# Side-chain swaps in a minibinder for the molybdopterin synthase sulfur carrier subunit

The target was the bacterial molybdopterin synthase sulfur carrier subunit.

Target sequence: MATVIIPAPLRVFSNGESKAEVPGATLGALLRALDDRYPGIYDRVVAEGRVRPELAIAIDGEAASYSLHEPLRPNADITIIPAIGGG

Starting binder sequence: NGLDEAIAEELLAELKAKYLPKAAEIIIKKGKEEGYSDKEIKILIQHVKGGMDYQAEEAAKLASTEEEFIRIFIKRRSKDNKVFAEVIANQ

The two are predicted to dock like this:
């Protein structure tokens, strides 16, 4: 189970929860599992087959332009942050 | 079609050296003003770098010359990111 930190703009979908534990072998699978728990959140994170550029994604404390196919370790830490200045 | 990958990588390294230090400076200032932690600010700087990587890859597909690559890259990054646009305007 990975731990996902949910940013304030997305907490309308998580009923105010800032943190969730969900499964996923890849970033895309993890975001789908997050949507299974909080319907609607996937489309706020993903557009046109990629993470929306106005959101920064850190995997285990390191941000990059990750694809949805990025592999995740079993207990990965995922942080979603609204970007300063956009993408 | 497209610019050679090794040339594009070299140009990207030059663009990062030129623009990333100022972009990081602005993100640190704005991040502190908005209450972000040091860890979160590091993530936000890395995100700007990732956006440069992404748009360099896209510009390399579109450009036929080094001059064209730089023009496309600067235009797209400035449109994508207001911090990057500010850095360009001040240099």
């Amino acid at each position: 189970m990975a731990t996902v930190i949910i940013p304030a703009p997305l907490r309308v979908f998580s009923n105010g929860e800032s943190k969730a534990e969900v499964p996923g072998a890849t970033l895309g699978a993890l975001l789908r599992a997050l949507d299974d728990r909080y319907p609607g959140i996937y489309d706020r994170v993903v557009a046109e087959g990629r993470v929306r550029p106005e959101l920064a994604i850190a995997i285990d404390g390191e941000a990059a332009s990750y694809s949805l196919h990025e592999p995740l370790r079993p207990n990965a830490d995922i942080t979603i942050i609204p970007a300063i200045g956009g993408g | 079609n497209g610019l050679d990958e090794a040339i594009a990588e070299e140009l990207l390294a030059e663009l990062k050296a030129k623009y990333l230090p100022k972009a990081a400076e602005i993100i640190i200032k704005k991040g502190k003003e908005e209450g972000y932690s040091d860890k979160e600010i590091k993530i936000l700087i890395q995100h700007v770098k990732g956006g440069m990587d992404y748009q360099a890859e896209e510009a390399a597909k579109l450009a036929s010359t080094e001059e064209e690559f730089i023009r496309i890259f600067i235009k797209r990054r400035s449109k994508d990111n207001k911090v990057f646009a500010e850095v360009i305007a001040n240099q």

However plausible they look, the structures and binding effects described here were all computed, not measured.

## Trial 1: K30->T, L44->E, D80->E and N81->Q

Together, K30->T, L44->E, D80->E and N81->Q were predicted to impair binding severely, so the starting design remained the template, the best design so far. In it, binder L44 rested against target I81 and I84, binder K30 also leaned on that I84, and binder D80 and N81 held the target's glycine tail. The variant could not be placed reliably, leaving its contacts unknown. A carboxylate against two isoleucines was the obvious suspect, though it was not tested alone.

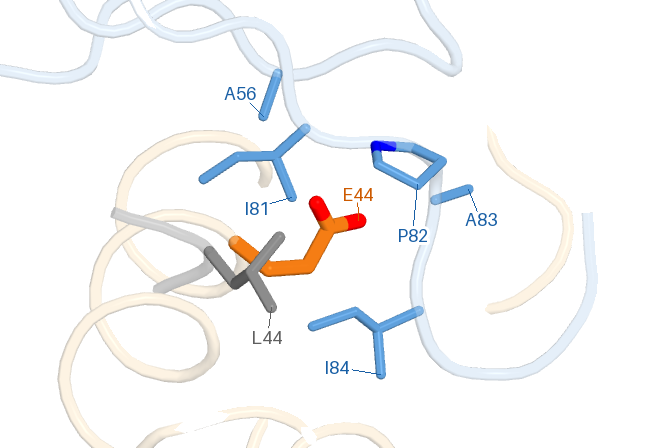
Binder L44->E beside target I81 and I84, with the old side chain gray, the new one orange and target residues blue. In every panel, a dashed line is a polar contact in that particular model; only those that persist from model to model count as bonds in the text.

## Trial 2: G31->W and Q46->D

The pair G31->W and Q46->D was predicted to impair binding greatly and was dropped. Binder Q46, on helix 2, had hydrogen-bonded to target E62 and the backbone of target A63. No dependable complex emerged, but a shorter, negative aspartate would probably miss those bonds and repel the glutamate. Binder G31 had grazed target I84, where tryptophan may have lacked room.

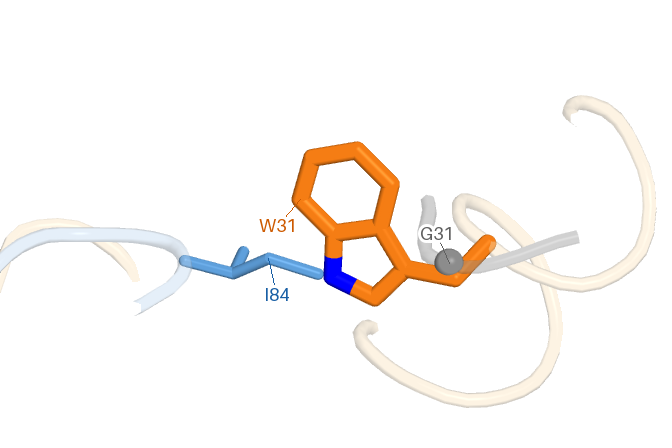
Binder G31->W near target I84, with the variant overlaid on the template's pose.

## Trial 3: I27->M and I43->M

Two methionine swaps, I27->M and I43->M, were predicted to impair binding sharply, and neither was kept. Binder I27 had sat against target I84, and binder I43 against the target's strand residues A58 and I81. The variant's position was uncertain. Since methionine is hydrophobic too, the loss suggested that isoleucine's stiffer, branched shape mattered at one or both sites.

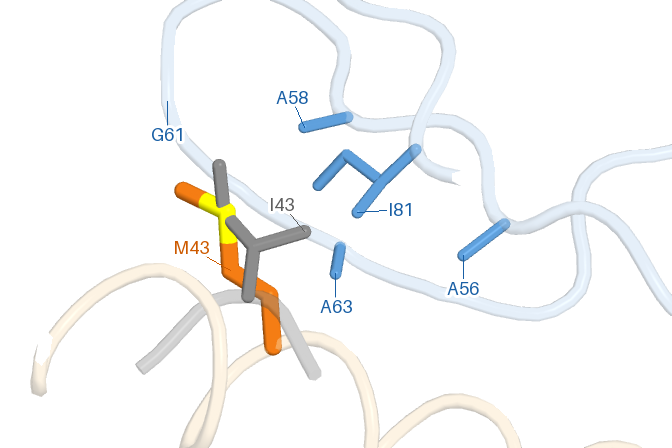
Binder I43->M among target A56, A58, A63 and I81.

## Trial 4: I43->L, Q46->L, H47->V and N81->F

Combining I43->L, Q46->L, H47->V and N81->F was predicted to impair binding heavily, and the template stood. Binder H47 had hydrogen-bonded to the backbone of target P53 while lying over target A56 and A83, and binder N81 had bonded to the backbone of target G86. Their hydrophobic replacements, like leucine at binder position 46, could form no side-chain hydrogen bonds, which may be why no convincing complex appeared.

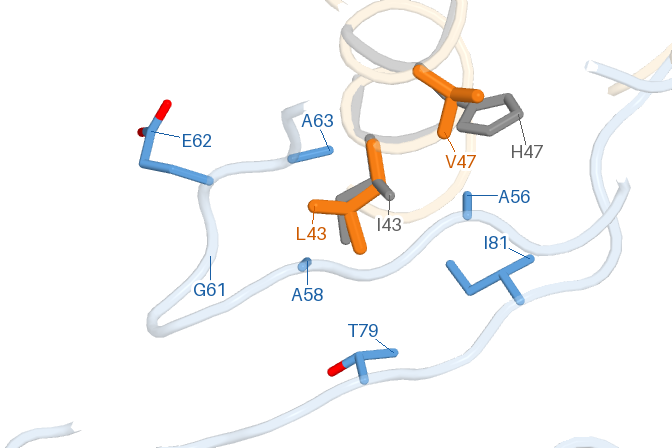
Binder H47->V and I43->L near target A56, A58, A63 and I81, superimposed on the template's pose.

## Trial 5: I43->Y, H47->V, Y54->Q and V83->S

With I43->Y, H47->V, Y54->Q and V83->S, predicted binding was badly impaired, and the set was discarded. In the template, binder Y54 lay against target R50 and binder V83 against target I84. The new contacts could not be established, but glutamine and serine offered less nonpolar surface for those jobs, and tyrosine may have been too bulky beside target A58.

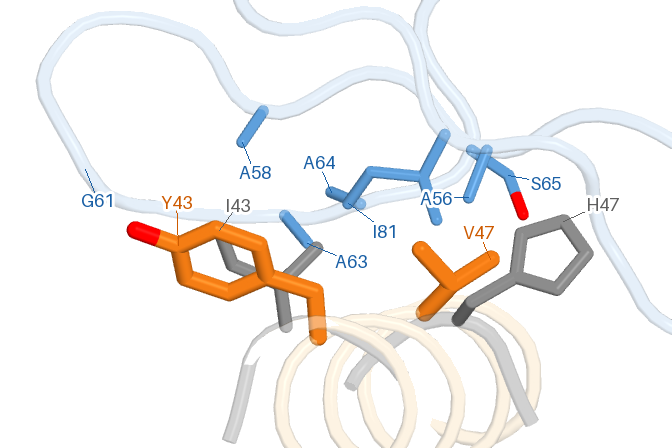
Binder H47->V and I43->Y with target A56, A58, A63 and I81.

## Trial 6: L44->F, H47->I, Y54->E and K82->N

The swaps L44->F, H47->I, Y54->E and K82->N were predicted to impair binding severely and were not adopted. Binder K82 had bonded to target G85 backbone to backbone, which asparagine could in principle also do. With no trustworthy structure to inspect, the likelier causes were loss of the histidine's hydrogen bond or crowding of target I81 and I84 by phenylalanine. Any attraction between the new glutamate and target R50 evidently fell short.

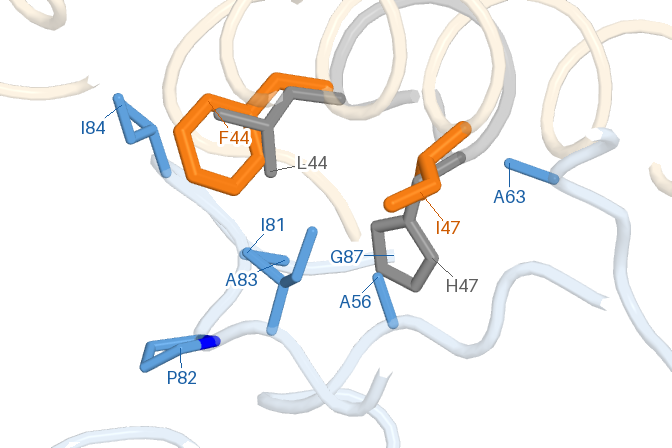
Binder H47->I and L44->F beside target A56, I81, A83 and I84.

## Trial 7: H47->V and V83->M

Pairing H47->V with V83->M was predicted to impair binding greatly, leaving the template unchanged. The variant found no well-defined place on the target. Valine could not reproduce the bond from binder H47 to the backbone of target P53, although the longer methionine might also have fitted poorly against target I84.

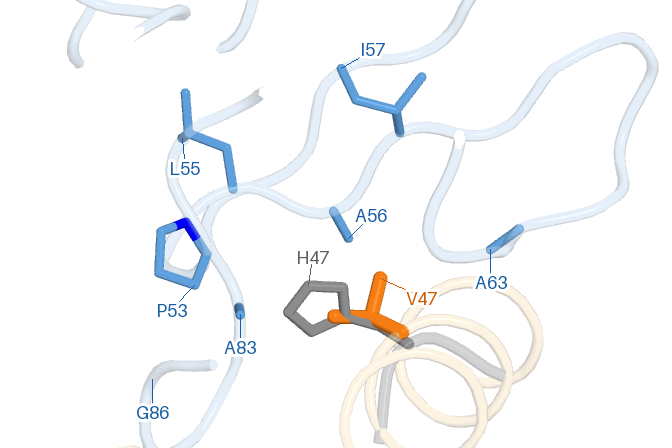
Binder H47->V near target P53, A56 and A83, mapped onto the template's pose.

## Trial 8: I43->A, L44->G and K82->H

As a group, I43->A, L44->G and K82->H were predicted to impair binding drastically and were set aside. Binder I43 and L44 had jointly covered target A58, I81 and I84. The variant's arrangement was unresolved, but alanine and glycine would leave much of that hydrophobic patch bare, and glycine could also have loosened helix 2.

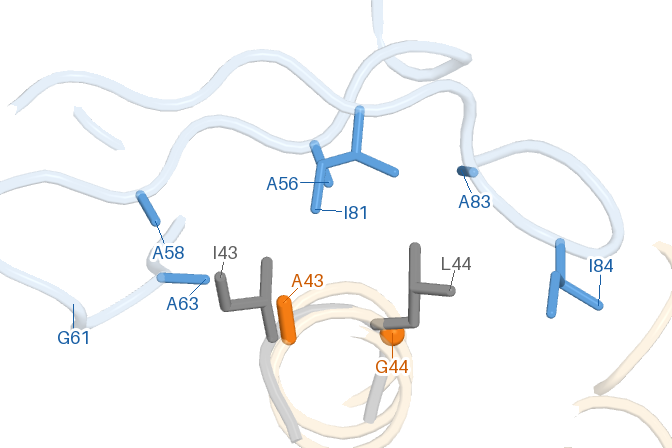
Binder I43->A and L44->G facing target A58, I81 and I84, overlaid on the template's pose.

## Trial 9: L11->I and H47->F

Introducing L11->I and H47->F was predicted to impair binding strongly, so both were dropped. Binder L11 had no persistent target contact, which pointed suspicion at binder position 47. Phenylalanine kept a flat ring but lacked the nitrogen needed to bond with the backbone of target P53. No reliable complex was available to check this, and an effect of L11->I on the fold remained possible.

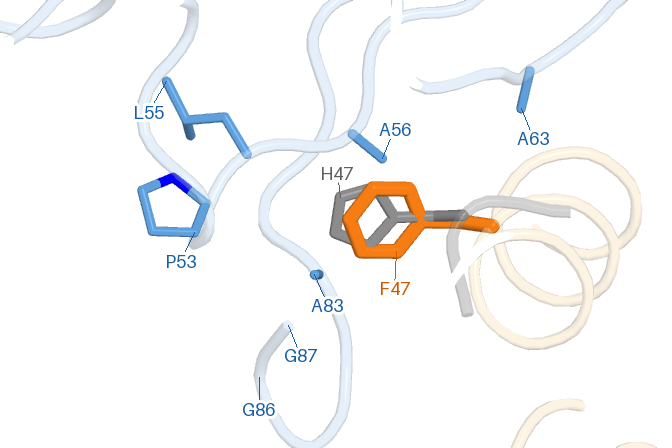
Binder H47->F among target P53, L55, A56 and A83.

## Trial 10: H47->P and N81->T

Under H47->P and N81->T, predicted binding was severely impaired, and the template was retained. The new interface could not be defined. Proline removed the histidine ring and probably distorted helix 2, while threonine may not have reached the backbone of target G86 as binder N81 had.

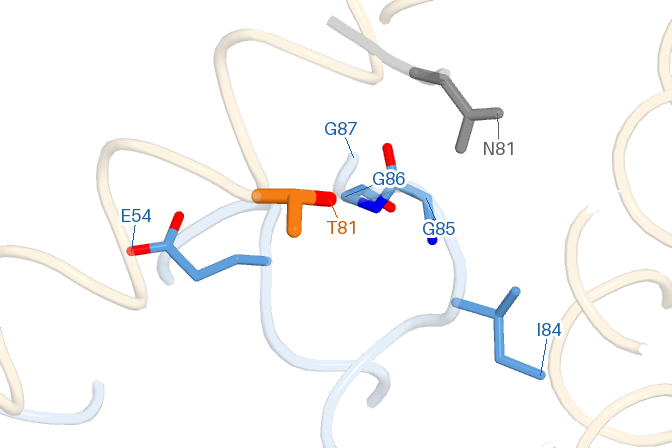
Binder N81->T beside target G85, G86 and G87, superimposed on the template's pose.

## Trial 11: K42->H and D80->M

The combination of K42->H and D80->M was predicted to impair binding greatly and went no further. Binder K42 had only brushed target E62, and binder D80 had bonded to target G87 through its backbone. Those contacts did not readily explain so large a loss, and the variant's placement was doubtful. Either lost charge might have mattered at longer range.

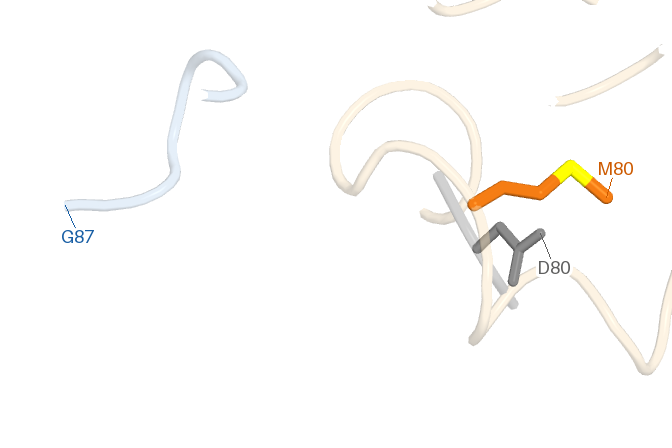
Binder D80->M next to target G87.

## Trial 12: Q46->F and H47->S

Two adjacent swaps, Q46->F and H47->S, were predicted to impair binding heavily and were rejected. The original pair had tied helix 2 to target E62, A63 and P53. No credible bound arrangement emerged, plausibly because phenylalanine could not make glutamine's hydrogen bonds and serine was too short to stand in for histidine.

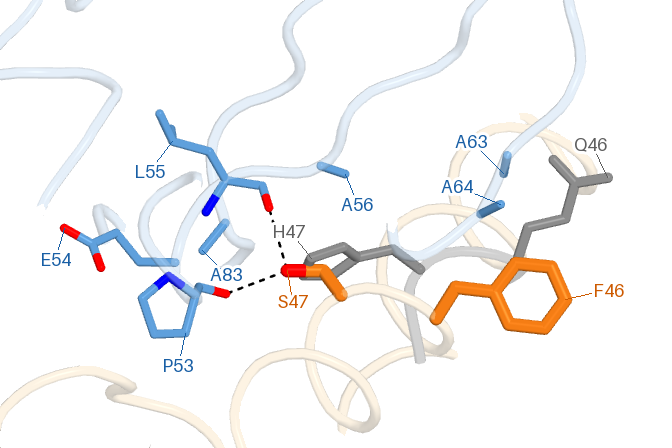
Binder H47->S and Q46->F with target P53, A56, A63 and A83.

## Trial 13: D4->A and K49->E

Together, D4->A and K49->E were predicted to improve binding, and this variant became the template. Binder position 4 lay in the opening loop and position 49 on helix 2. Neither engaged the target consistently before or after, so contacts did not explain the gain. A change in the binder's stability or charge distribution was possible, but neither swap could be credited alone.

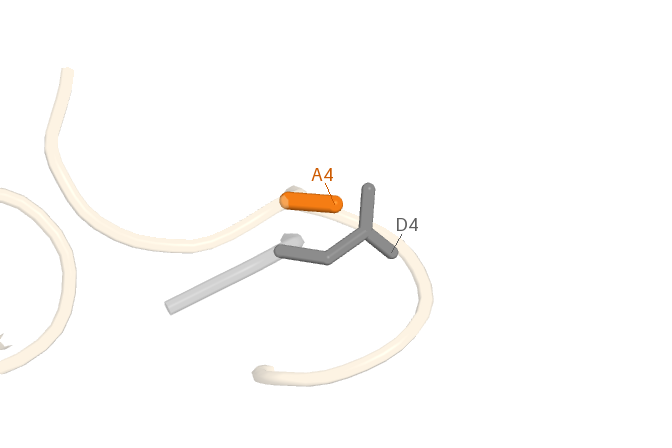
Binder D4->A, with no target residue near enough to show.

## Trial 14: E25->K and K75->E

The charge reversals E25->K and K75->E were predicted to leave binding about the same, and the trial 13 template stayed. These binder positions, on helices 1 and 3, made no lasting target contact with either charge. The pair also preserved net charge, which may have helped make it neutral.

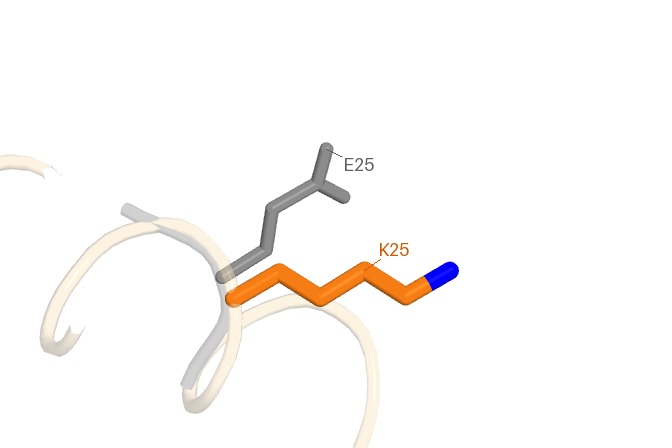
Binder E25->K, with no target residue within drawing distance.

## Trial 15: I27->T, E49->D, E57->K and K79->R

The set I27->T, E49->D, E57->K and K79->R was predicted to improve binding, and all four entered the template. Binder I27 had pressed against target I84, whereas the smaller threonine only skimmed it. The other three positions had no regular target contact in either version.

Elsewhere, binder Y36 gained a hydrogen bond to the backbone of target P82, and binder D80 settled against target P53. Binder R77 and D80 lost their bonds to target G87, as did binder N81 to target G86. The binder may have profited from trading a hold on the flexible tail for contacts with the target's body, though no single swap could be linked to that shift.

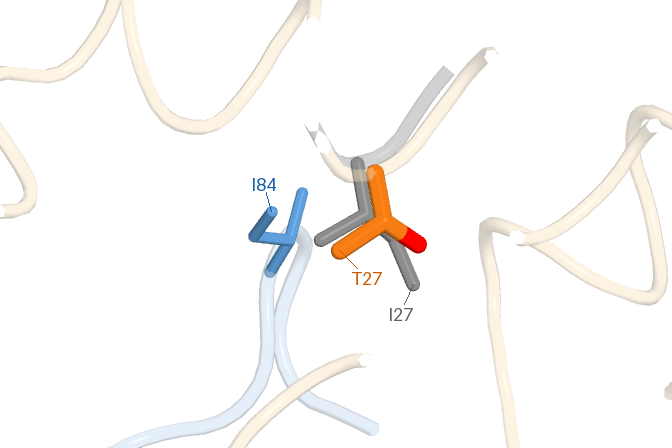
Binder I27->T beside target I84.

## Trial 16: T27->E, V48->L and E66->R

Adding T27->E, V48->L and E66->R was predicted to impair binding severely, so the trial 15 template held. Binder E27 lightly touched target I84 and G85, while binder positions 48 and 66 still had no stable target contact. The hydrogen bonds from binder Y54 to target R50 and from binder N81 to target G87 disappeared, and binder V83 came off target I84.

New contacts from binder L44 to target A83 and from the backbone of binder K82 to target G85 apparently did not compensate. The charge near target I84 was one possible cause, and a larger leucine nudging the binder's helices apart was another.

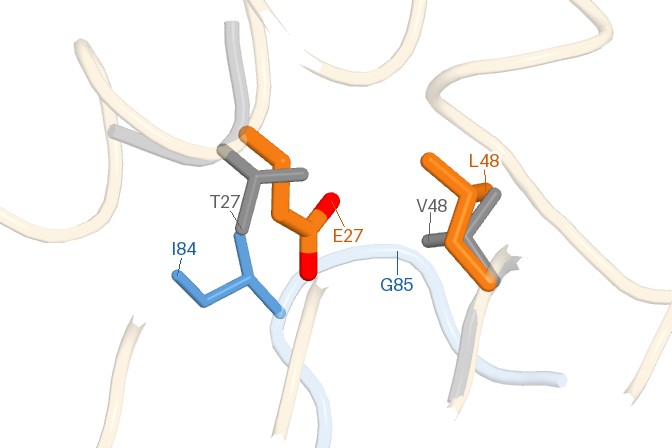
Binder T27->E and V48->L with target I84 and G85.

## Trial 17: G50->T, Y54->D and V83->F

With G50->T, Y54->D and V83->F, modelled binding was greatly impaired, and none was carried forward. Binder Y54 had both lain against target R50 and hydrogen-bonded to it. Aspartate, despite its complementary charge, bonded to target S65 instead. Binder T50 grazed target A63 through S65, and binder F83 covered target G85 as well as I84.

Binder R77 and D80 regained their bonds to target G87, and binder H47 met target A83. However, binder K30, Y36 and D80 lost their respective contacts with target I84, P82 and P53. This partly reversed the shift of trial 15, again suggesting that tail bonds were a poor substitute for contacts on the target's body.

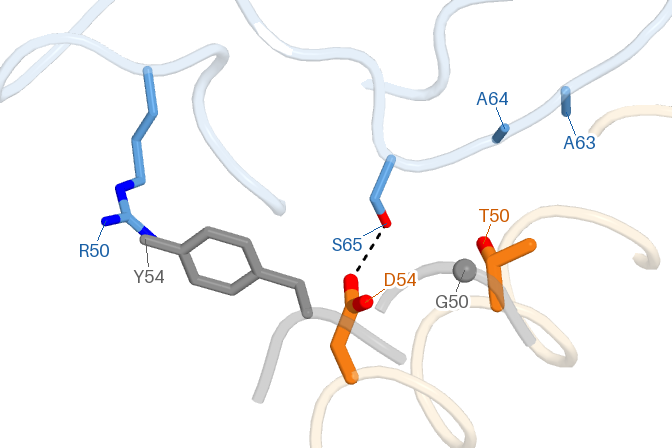
Binder Y54->D and G50->T near target R50, A63, A64 and S65.

## Trial 18: T27->E, E66->R and R77->M

Adding T27->E, E66->R and R77->M was predicted to improve binding, making this the new template. Binder E27 only brushed target I84, as threonine had, and binder positions 66 and 77 had no sustained target contact before or after. Binder K82 came to rest on target G87 as binder N81 loosened its hold there. Binder Y54 lost its hydrogen bond to target R50 but stayed against it.

These contacts did not account for the gain, but the comparison with trial 16 was useful. Both variants carried T27->E and E66->R, so the difference lay in V48->L being harmful, R77->M being helpful, or both. Both also lost the tyrosine's hydrogen bond, which therefore seemed dispensable.

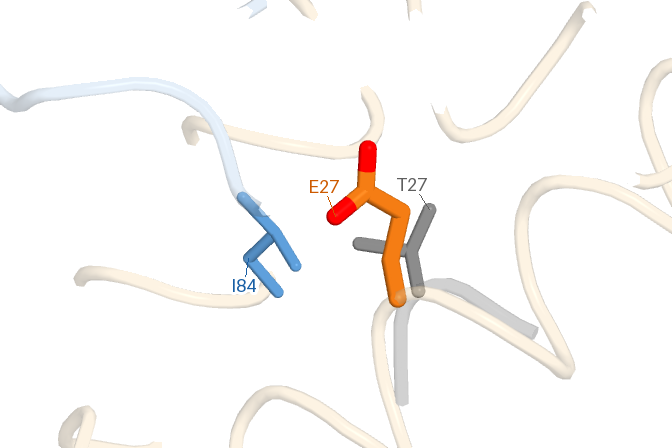
Binder T27->E next to target I84.

## Trial 19: E27->I, Y54->A, N81->M and K82->Q

The swaps E27->I, Y54->A, N81->M and K82->Q were predicted to impair binding sharply, and the template was kept. In it, binder Y54 lay against target R50, binder K82 ran along target G85 and G87, and binder N81 hardly reached the tail. The variant could not be positioned with confidence. Losing the tyrosine ring was a plausible cause, perhaps compounded by the changes along the tail, and restoring the original isoleucine did not rescue it.

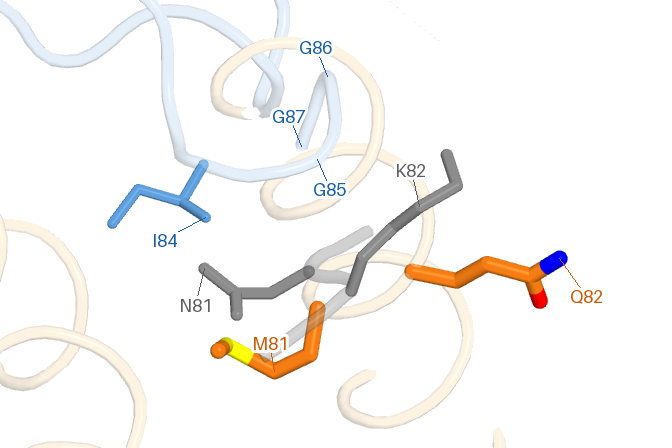
Binder K82->Q and N81->M beside target I84 through G87, overlaid on the template's pose.

## The resulting design and what this target wanted

The best design was that of trial 18, whose predicted binding was far better than the starting design's. It carried D4->A, I27->E, K49->D, E57->K, E66->R, R77->M and K79->R.

Final binder sequence: NGLAEAIAEELLAELKAKYLPKAAEIEIKKGKEEGYSDKEIKILIQHVDGGMDYQAKEAAKLASTREEFIRIFIKRMSRDNKVFAEVIANQ

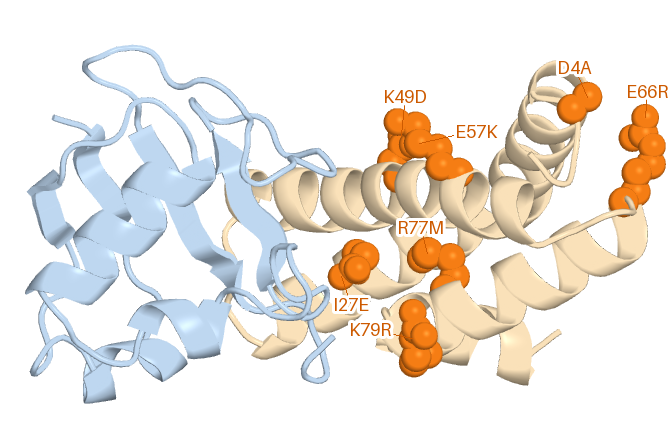
The whole final complex, with the target pale blue, the binder pale orange and side chains that differ from the start as orange spheres.

In this confidently modelled complex, none of the swapped residues made a firm target contact. The predictions favored keeping the central interface and adjusting the positions around it. That meant branched hydrophobic side chains at binder 43 and 44 over target A58, I81 and I84, with binder K30, Y36 and V83 also enclosing target I84 and binder E40 flanking target I81. It also meant polar groups able to reach the target's backbone: binder Y36 to target P82, binder Q46 to target A63, and binder H47 to target P53.

At the edges, the favored design kept the ring of binder Y54 against target R50 and laid binder K82 along the glycine tail. Salt bridges joined binder K42 to target E62 and binder D80 to target R50, offering a possible explanation, in hindsight, for trial 11.

The predictions disfavored every variant that replaced binder I43, L44, Q46, H47, Y54 or V83, although those swaps always came with others. They argued against shrinking, reshaping or charging the central hydrophobic contacts, against removing the hydrogen-bonding groups of binder Q46 and H47, and against gaining bonds to the target's tail at the expense of its folded body.